Designing an antibody against an EfeO-type cupredoxin-like protein

The binder, an antibody Fv, covers a patch of strands and neighbouring loops on a bacterial EfeO-type cupredoxin-like domain-containing protein. This surface mixes charged, polar and nonpolar side chains. All structures and binding effects described here are inferred by computation, not observed in experiments.

Target sequence: MHLRRPRPSRLLWAVALVMGGAALAVAQEPAQHRREFTIVAKDYVFTPDRLEVSQDDLVKIILHSEDVPVSFAIDAYRIFKRVAGMSSISFEFRADQAGTFTFYCNLTTDPRCKDMRGVLSVRAR

Starting design: VH: QVQLQQSGAELVRAGSSVKMSCKASGYTFTDFEMNWVKQRPGQGLEWIGYIDPDDGQTSYNEKFKGKTTLTVDRSSSTAYMQLRSLTSEDAAVYFCARGDGLGVPGSSDDIDSWGQGTTLTVSS VL: DIQMTQTTSSLSASLGDRVTISCRASQDVRRFVNWYQQKPDGTVKLLIYYGSSLASGVPSRFSGSGSGTDYSLTISNLEHEDIATYFCQQLLKEPFTFGGGTKLEIK

This is the structural model for those sequences.
């Protein structure tokens, strides 16, 4: 639990103190951005197939299949989701690991989905 | 080996509720959806719904949505189905069945596996 | 809802025979069809998934075929252990409906 981000500039904090009774010039923690993506699965393709976020963003995925059942998996995040044909699901996760991660379909009952891939890019803060 | 052990037969009064269990072993419980299926005597099979044990998300056949609640206890690798407001139409054998694998790469352990069934009898 | 129809409710055949059990969907199910065997003691087992893929541990005398709306299960060289009821199921879209079943008996 490392919730306090330095740094109000110490100067900014000190200036608040010097002004005697000004409201706390609390360092703003780096904003945790809410990011929402709609991913459409159609003809065994994810669209978009590239997601870019910053570390610790709250990410919401709306996954919609236009045709057949698919899954959406990101191993490092333990994300394993399934959607039926012509249906939608949504889920959220915190992007707490920086790096580049493949998301992919891995339905054991449809070998054609296994070539569906995309990239989640999580930029370090 | 994969096993789904269901709770024993139930005799329950009309109007009350029942909760039956399906204990999973031999695989990683959170990697597979758990389905429930109804079979009345001499009749076919009806898909009730499933639960994703990882996050508890459910999907129901609309026919069963007001009748049925699916839950899991991840710590005991056990899935539950509760039926409420029982009538004679609910008397049936109920199966749990492990669904499709949710992303275990390179595994051939995605074989569907069914519990032995739980017989529910409803008395008036 | 997608309806799955098995028009033959029961079937009688001899040991060693080849039988074919049919299943028709009310719309194209894109080969998202499973076949199940329910033994007389009530136990259920997956035989075929995705229209034609053989499930692990299932004898090769079982096969599935079809596309679009028409699917079938073929059992070659019938054995006594094949006495069972056979169900198809579509898995394209919810609710994942089953056929009415075909009961196979050996003469």
């Amino acid at each position: 639990m490392h919730l306090r981000r330095p740094r109000p500039s110490r100067l900014l904090w000190a200036v608040a103190l010097v002004m005697g009774g000004a409201a706390l010039a609390v360092a703003q923690e780096p904003a945790q951005h809410r990011r929402e993506f709609t991913i459409v699965a159609k003809d065994y393709v994810f669209t978009p197939d590239r997601l870019e976020v910053s570390q610790d963003d709250l990410v919401k995925i709306i996954l919609h299949s236009e045709d057949v059942p698919v899954s959406f998996a990101i191993d490092a995040y333990r994300i394993f989701k399934r959607v039926a044909g012509m249906s939608s699901i949504s889920f959220e996760f915190r992007a707490d690991q920086a790096g580049t991660f493949t998301f992919y379909c891995n339905l054991t009952t449809d070998p054609r989905c296994k070539d569906m891939r995309g990239v989640l890019s999580v930029r370090a803060r | 080996q994969v096993q789904l052990q269901q709770s024993g037969a139930e005799l329950v009064r009309a109007g009350s509720s029942v909760k039956m269990s399906c204990k999973a072993s031999g695989y990683t419980f959170t990697d597979f959806e758990m389905n429930w299926v109804k079979q009345r005597p001499g009749q076919g099979l009806e898909w009730i719904g499933y639960i994703d044990p990882d996050d508890g998300q459910t999907s129901y056949n609309e026919k069963f949505k007001g009748k049925t609640t699916l839950t899991v206890d991840r710590s005991s690798s056990t899935a539950y189905m509760q039926l409420r407001s029982l009538t004679s139409e609910d008397a049936a054998v109920y199966f749990c069945a492990r669904g499709d694998g949710l992303g275990v790469p390179g595994s051939s352990d995605d074989i569907d596996s069914w519990g032995q069934g739980t017989t529910l009898t409803v008395s008036s | 809802d997608i309806q799955m129809t098995q028009t033959t409710s029961s079937l009688s055949a001899s040991l060693g025979d080849r039988v074919t059990i049919s299943c028709r969907a009310s719309q194209d199910v894109r080969r998202f069809v499973n076949w199940y065997q329910q033994k007389p003691d009530g136990t259920v087992k997956l035989l075929i998934y995705y229209g034609s893929s053989l499930a692990s541990g299932v004898p090769s005398r079982f096969s599935g075929s079809g596309s679009g709306t028409d699917y079938s299960l073929t059992i070659s060289n019938l054995e006594h252990e094949d006495i069972a009821t056979y169900f198809c199921q579509q898995l394209l879209k919810e609710p994942f409906t089953f056929g009415g079943g075909t009961k196979l008996e050996i003469k």

Binder residues are marked VH or VL and numbered sequentially along each chain. Each candidate is made from the current lead, initially the starting design, and compared with it.

Candidate 1. VL L91, in CDR-L3, only grazes target P69. How does the replacement VL L91F affect the bound state? Prediction: the bound state is strongly destabilised. The model cannot place the binder reliably, so there are no new contacts to read. The rigid ring may be hard to accommodate among the residues that surround it at this stage. The starting design remains the lead.

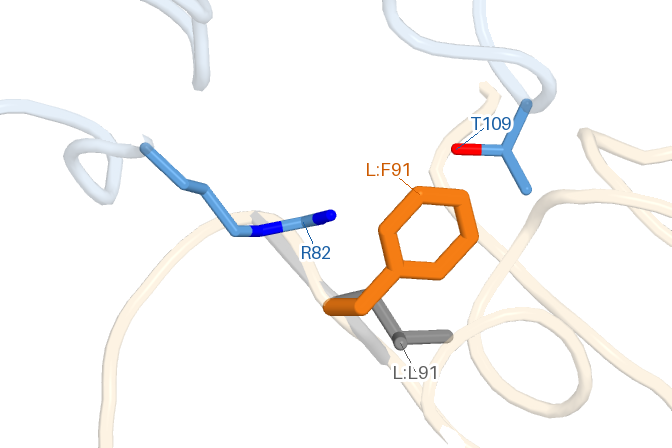
VL L91F near target R82 and T109, with the old side chain gray, the new one orange and target residues blue, as in every close-up. In every panel, a dashed line is a polar contact in that particular model; a bond that most other predictions lack is treated as absent in the text.

Candidate 2. VH P105, in CDR-H3, brushes target Y104 and N106. Does VH P105K push affinity up or down? Prediction: up. The lysine lies against target F80 and N106, and the binder shifts. VH Q57 gains a hydrogen bond to the backbone of target S90, while VH L102 meets target P69 and bonds through its backbone to target T109. In exchange, VH D100 loses its hold on target T109, and VH D110 stops resting on target T108. Removing proline may free the loop to settle differently, with the long lysine stem adding nonpolar contact. This candidate becomes the current lead.

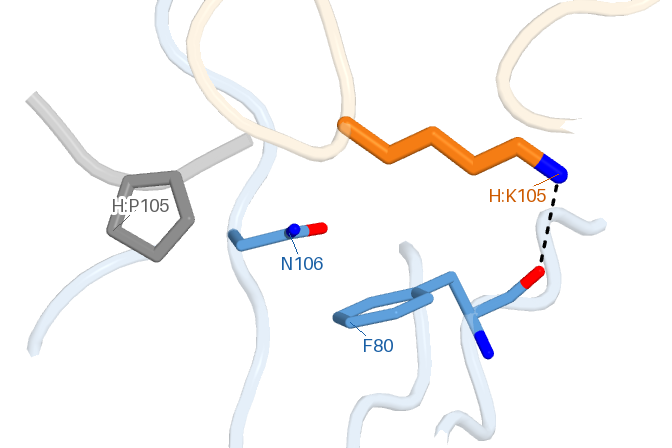
VH P105K with target F80 and N106.

Candidate 3. VH G101, also in CDR-H3, has only a marginal contact with target T109. Where does VH G101A rank against the current lead? Prediction: about level. The alanine makes no lasting contact with the target, so the loop seems to tolerate a methyl group without profiting from it. Glycine stays.

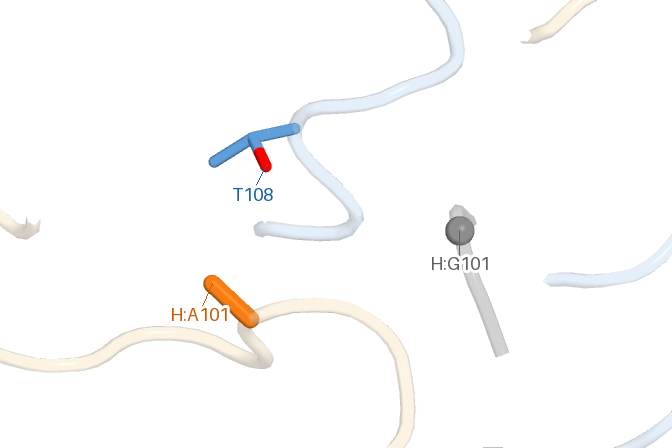
VH G101A near target T108.

Candidate 4. VL F96, in CDR-L3, rests against target A84. Is binding weaker or stronger with VL F96Y? Prediction: neither. The pose shifts, but tyrosine meets the same alanine. The ring probably does the same job in both versions, and the added hydroxyl finds no target partner. The replacement is not kept.

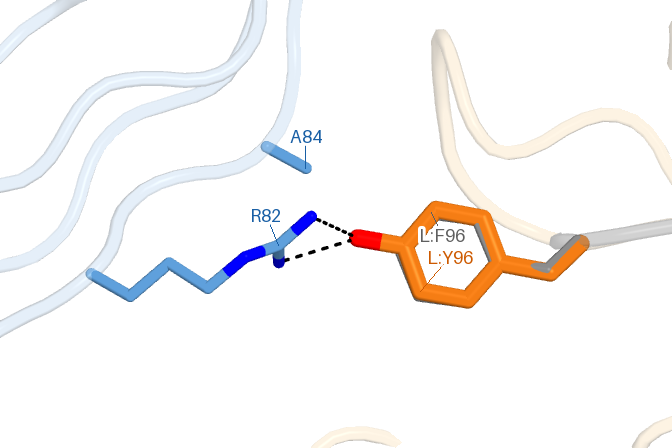
VL F96Y with target R82 and A84.

Candidate 5. VH D55, in CDR-H2, forms a salt bridge with target K81. What does VH D55N do to the bound state? Prediction: it destabilises it greatly. No dependable model of the complex emerges. Asparagine is nearly the same size as aspartate but neutral, which suggests that the negative charge facing the lysine is what matters. The lead keeps its aspartate.

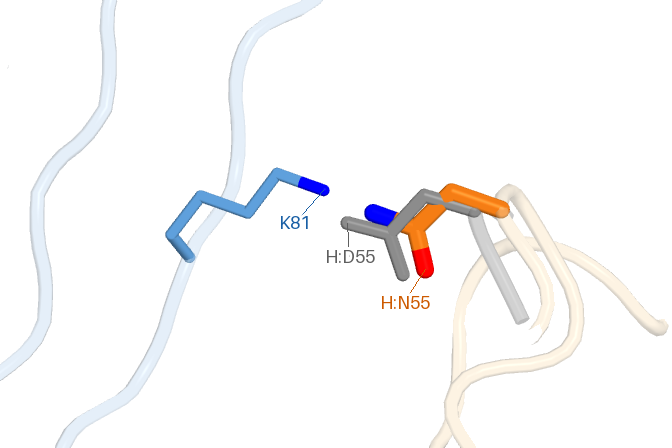
VH D55N with target K81.

Candidate 6. VH L102, in CDR-H3, contacts target P69 and R82, and its backbone hydrogen-bonds to target T109. Which way does VH L102F move affinity? Prediction: neither way, it seems. Phenylalanine keeps the contact with target R82 and reaches target L107, but gives up target P69 and the bonds to T109. The gain and the losses may roughly cancel. Leucine is retained.

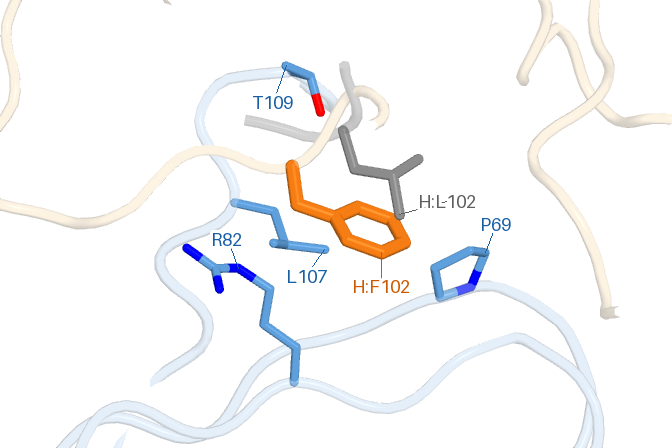
VH L102F with target P69, R82, L107 and T109.

Candidate 7. VL F32, in CDR-L1, sits against target V68, P69 and D110. How should VL F32M be ranked against the current lead? Prediction: far below it. The binder's position on the target becomes uncertain. Methionine is nonpolar too, but its flexible chain probably cannot stand in for a broad, flat ring spanning separate target loops. The replacement is dropped.

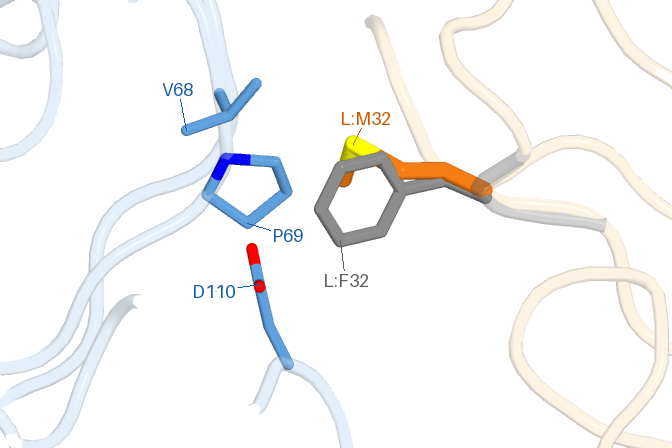
VL F32M with target V68, P69 and D110.

Candidate 8. VH G106, in CDR-H3, has no persistent contact with the target. Weaker or stronger: the binder with VH G106A? Prediction: neither. Alanine does not engage the target either, and a small addition that meets nothing is presumably of little consequence. The lead is unchanged.

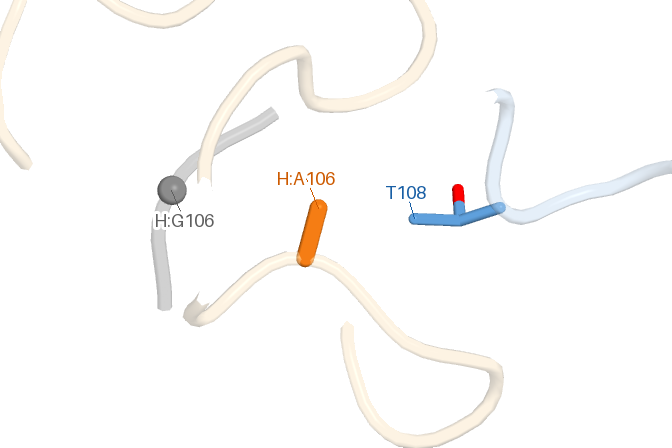
VH G106A near target T108.

Candidate 9. VL F32 still spans target V68, P69 and D110. How does the bound state respond to VL F32L? Prediction: it is strongly destabilised. Leucine contacts target V68 and P69 but no longer D110. VL R30 also ceases to lie near the like-charged target R112, a change that should if anything help. Together with the methionine result, this suggests that the site needs the reach and shape of the ring, beyond simple hydrophobicity. Phenylalanine stays.

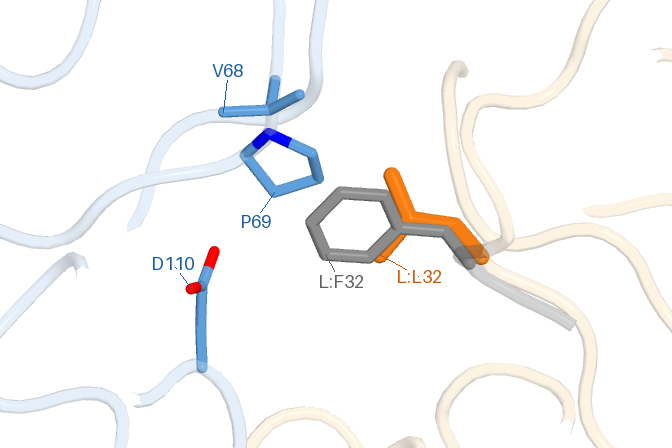
VL F32L with target V68, P69 and D110.

Candidate 10. VL K93, in CDR-L3, lies along target M86. Does VL K93Y raise or lower affinity? Prediction: it raises it. Tyrosine covers target G85 as well as M86, while VL L92 lets go of that methionine. Elsewhere, VH D31 gains a salt bridge with target R78. An aromatic face plausibly suits the exposed glycine backbone and the methionine better than a charged, mobile chain does, though the distant salt bridge may contribute. This is the new lead.

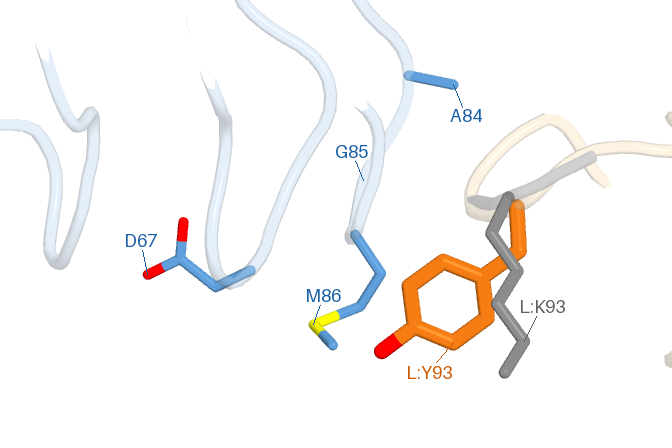
VL K93Y with target D67, A84, G85 and M86.

Candidate 11. VL Y50, in CDR-L2, covers target T109, D110 and P111, while VL E94 and VL F96, in CDR-L3, both touch target A84. Where does the combination of VL Y50S, VL E94D and VL F96W rank? Prediction: level with the current lead. The serine hydrogen-bonds to the backbone of target T109, the aspartate stays on target A84, and the tryptophan meets target R82 instead. As the pose shifts, VH T30 and VH Q57 gain hydrogen bonds to target R78 and K81 respectively, and VH D100 touches target T109. The salt bridge from VH D54 to target K81 is lost, as is the contact of VH L102 with target P69. These exchanges may balance, but the individual effects cannot be separated. The set is not adopted.

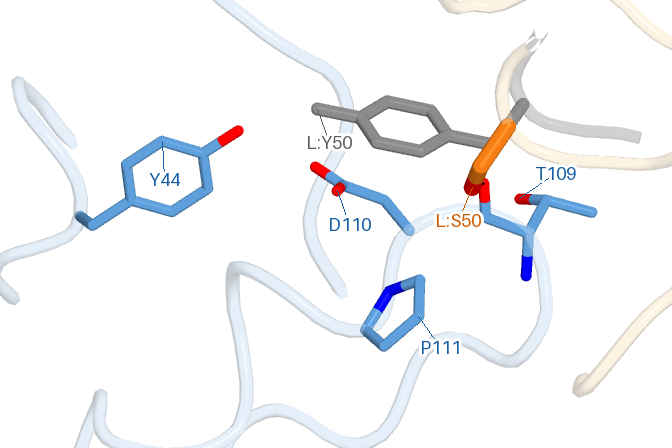
VL Y50S with target Y44, T109, D110 and P111.

Candidate 12. VH T28, in CDR-H1, just reaches target R78. Does VH T28S make binding weaker or stronger? Prediction: neither. Serine has no stable target contact. The salt bridge from VH D31 to target R78 disappears, along with the contact between VL F32 and target D110. Neither may be essential, so losing target D110 is unlikely to explain the VL F32L result by itself. Threonine stays.

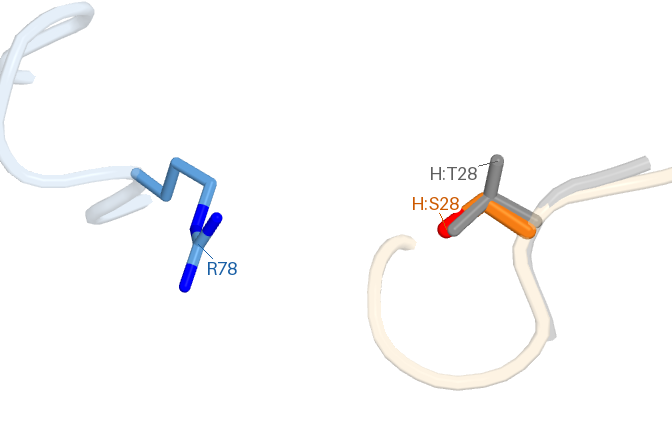
VH T28S near target R78.

Candidate 13. VL Y50 lies over target T109, D110 and P111. What is the effect of VL Y50F on the bound state? Prediction: its stability is essentially unaltered. The pose moves, yet phenylalanine covers the same residues, so the tyrosine hydroxyl appears dispensable. The current lead stands.

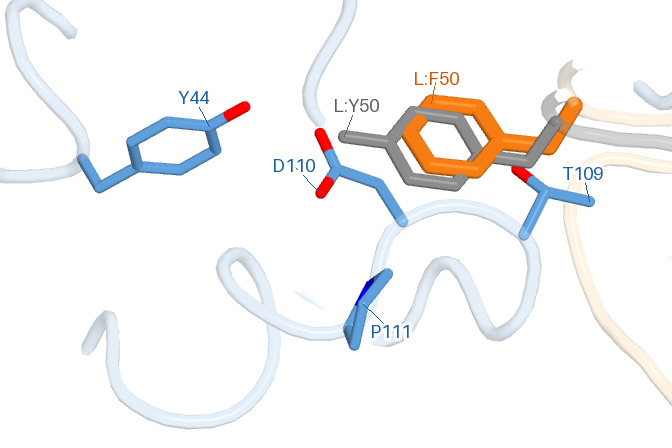
VL Y50F with target Y44, T109, D110 and P111.

Candidate 14. In the current lead, VH D100 of CDR-H3 only skims target R82, VL Y50 covers target T109, D110 and P111, and VL L91 grazes target P69. Do VH D100E, VL Y50S and VL L91F together push affinity up or down? Prediction: up. The glutamate lies against target L107 and T109, and hydrogen-bonds to the backbone of target T108 and T109 and to the T109 side chain. The serine also bonds to the backbone of target T109, and the phenylalanine rests on that threonine. In the shifted pose, VH L102 trades target P69 for F80 and K81, VH G103 bonds through its backbone to target N106, and VH D54 loses its salt bridge with target K81. Glutamate's extra length may let it reach the loop. VL L91F was strongly unfavourable alone in the starting design, so its effect seems to depend on context, perhaps on room freed by shrinking VL Y50. No single replacement can be given the credit, and all three are carried forward.

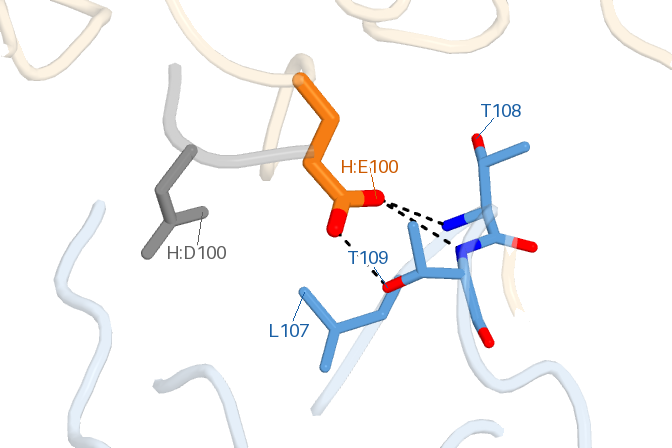
VH D100E with target L107, T108 and T109.

Candidate 15. VL L92, in CDR-L3, touches target V68 and shares a backbone-to-backbone hydrogen bond with target G85. How does VL L92I rank against the current lead? Prediction: about level. Isoleucine keeps the backbone bond and contacts target P69 in place of V68, apparently an even exchange between neighbouring nonpolar residues. Leucine is kept.

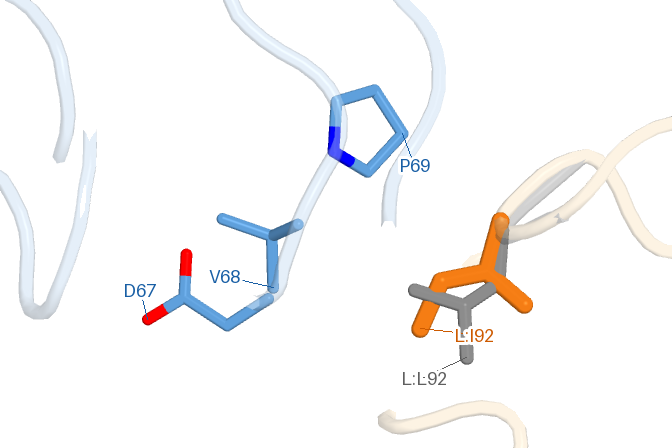
VL L92I with target D67, V68 and P69.

The best design overall is candidate 14, carrying VH D100E, VH P105K, VL Y50S, VL L91F and VL K93Y. It is predicted to bind far better than the starting design, and its interface is modelled with confidence.

Final design: VH: QVQLQQSGAELVRAGSSVKMSCKASGYTFTDFEMNWVKQRPGQGLEWIGYIDPDDGQTSYNEKFKGKTTLTVDRSSSTAYMQLRSLTSEDAAVYFCARGEGLGVKGSSDDIDSWGQGTTLTVSS VL: DIQMTQTTSSLSASLGDRVTISCRASQDVRRFVNWYQQKPDGTVKLLIYSGSSLASGVPSRFSGSGSGTDYSLTISNLEHEDIATYFCQQFLYEPFTFGGGTKLEIK

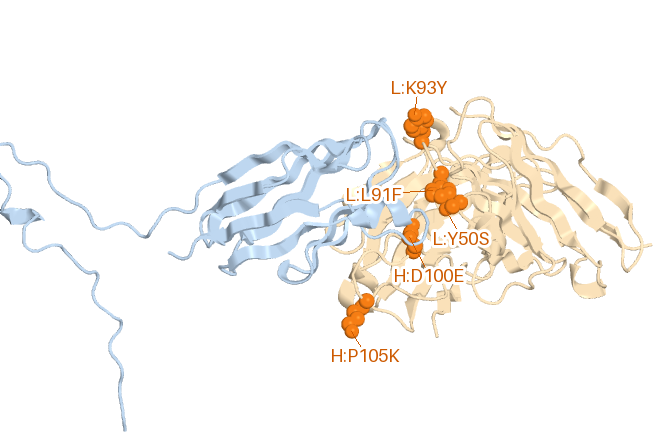
The whole final complex, with the target pale blue, the binder pale orange and the side chains that differ from the start as orange spheres.

What does this target want from a binder? The predictions favour a negative charge at VH 55 facing target K81, which VH D52 also engages in the final model. They favour phenylalanine at VL 32 over target V68 and P69, and tyrosine at VL 93 over target G85 and M86. At VH 105 they prefer lysine to proline, possibly for the loop's shape, since the lysine is not among the final model's main contacts.

Around target L107 to T109, the predictions favour VH E100, VL S50 and VL F91 as a set, combining hydrogen bonds to the target backbone with a ring against T109. Other contact positions look more forgiving: leucine or phenylalanine serves at VH 102, phenylalanine or tyrosine at VL 96, and leucine or isoleucine at VL 92. Small changes at VH 28, 101 and 106 bring no predicted gain. The changes to avoid, on these predictions, are neutralising VH D55, swapping the VL F32 ring for an aliphatic chain, and introducing VL L91F on its own into the starting design.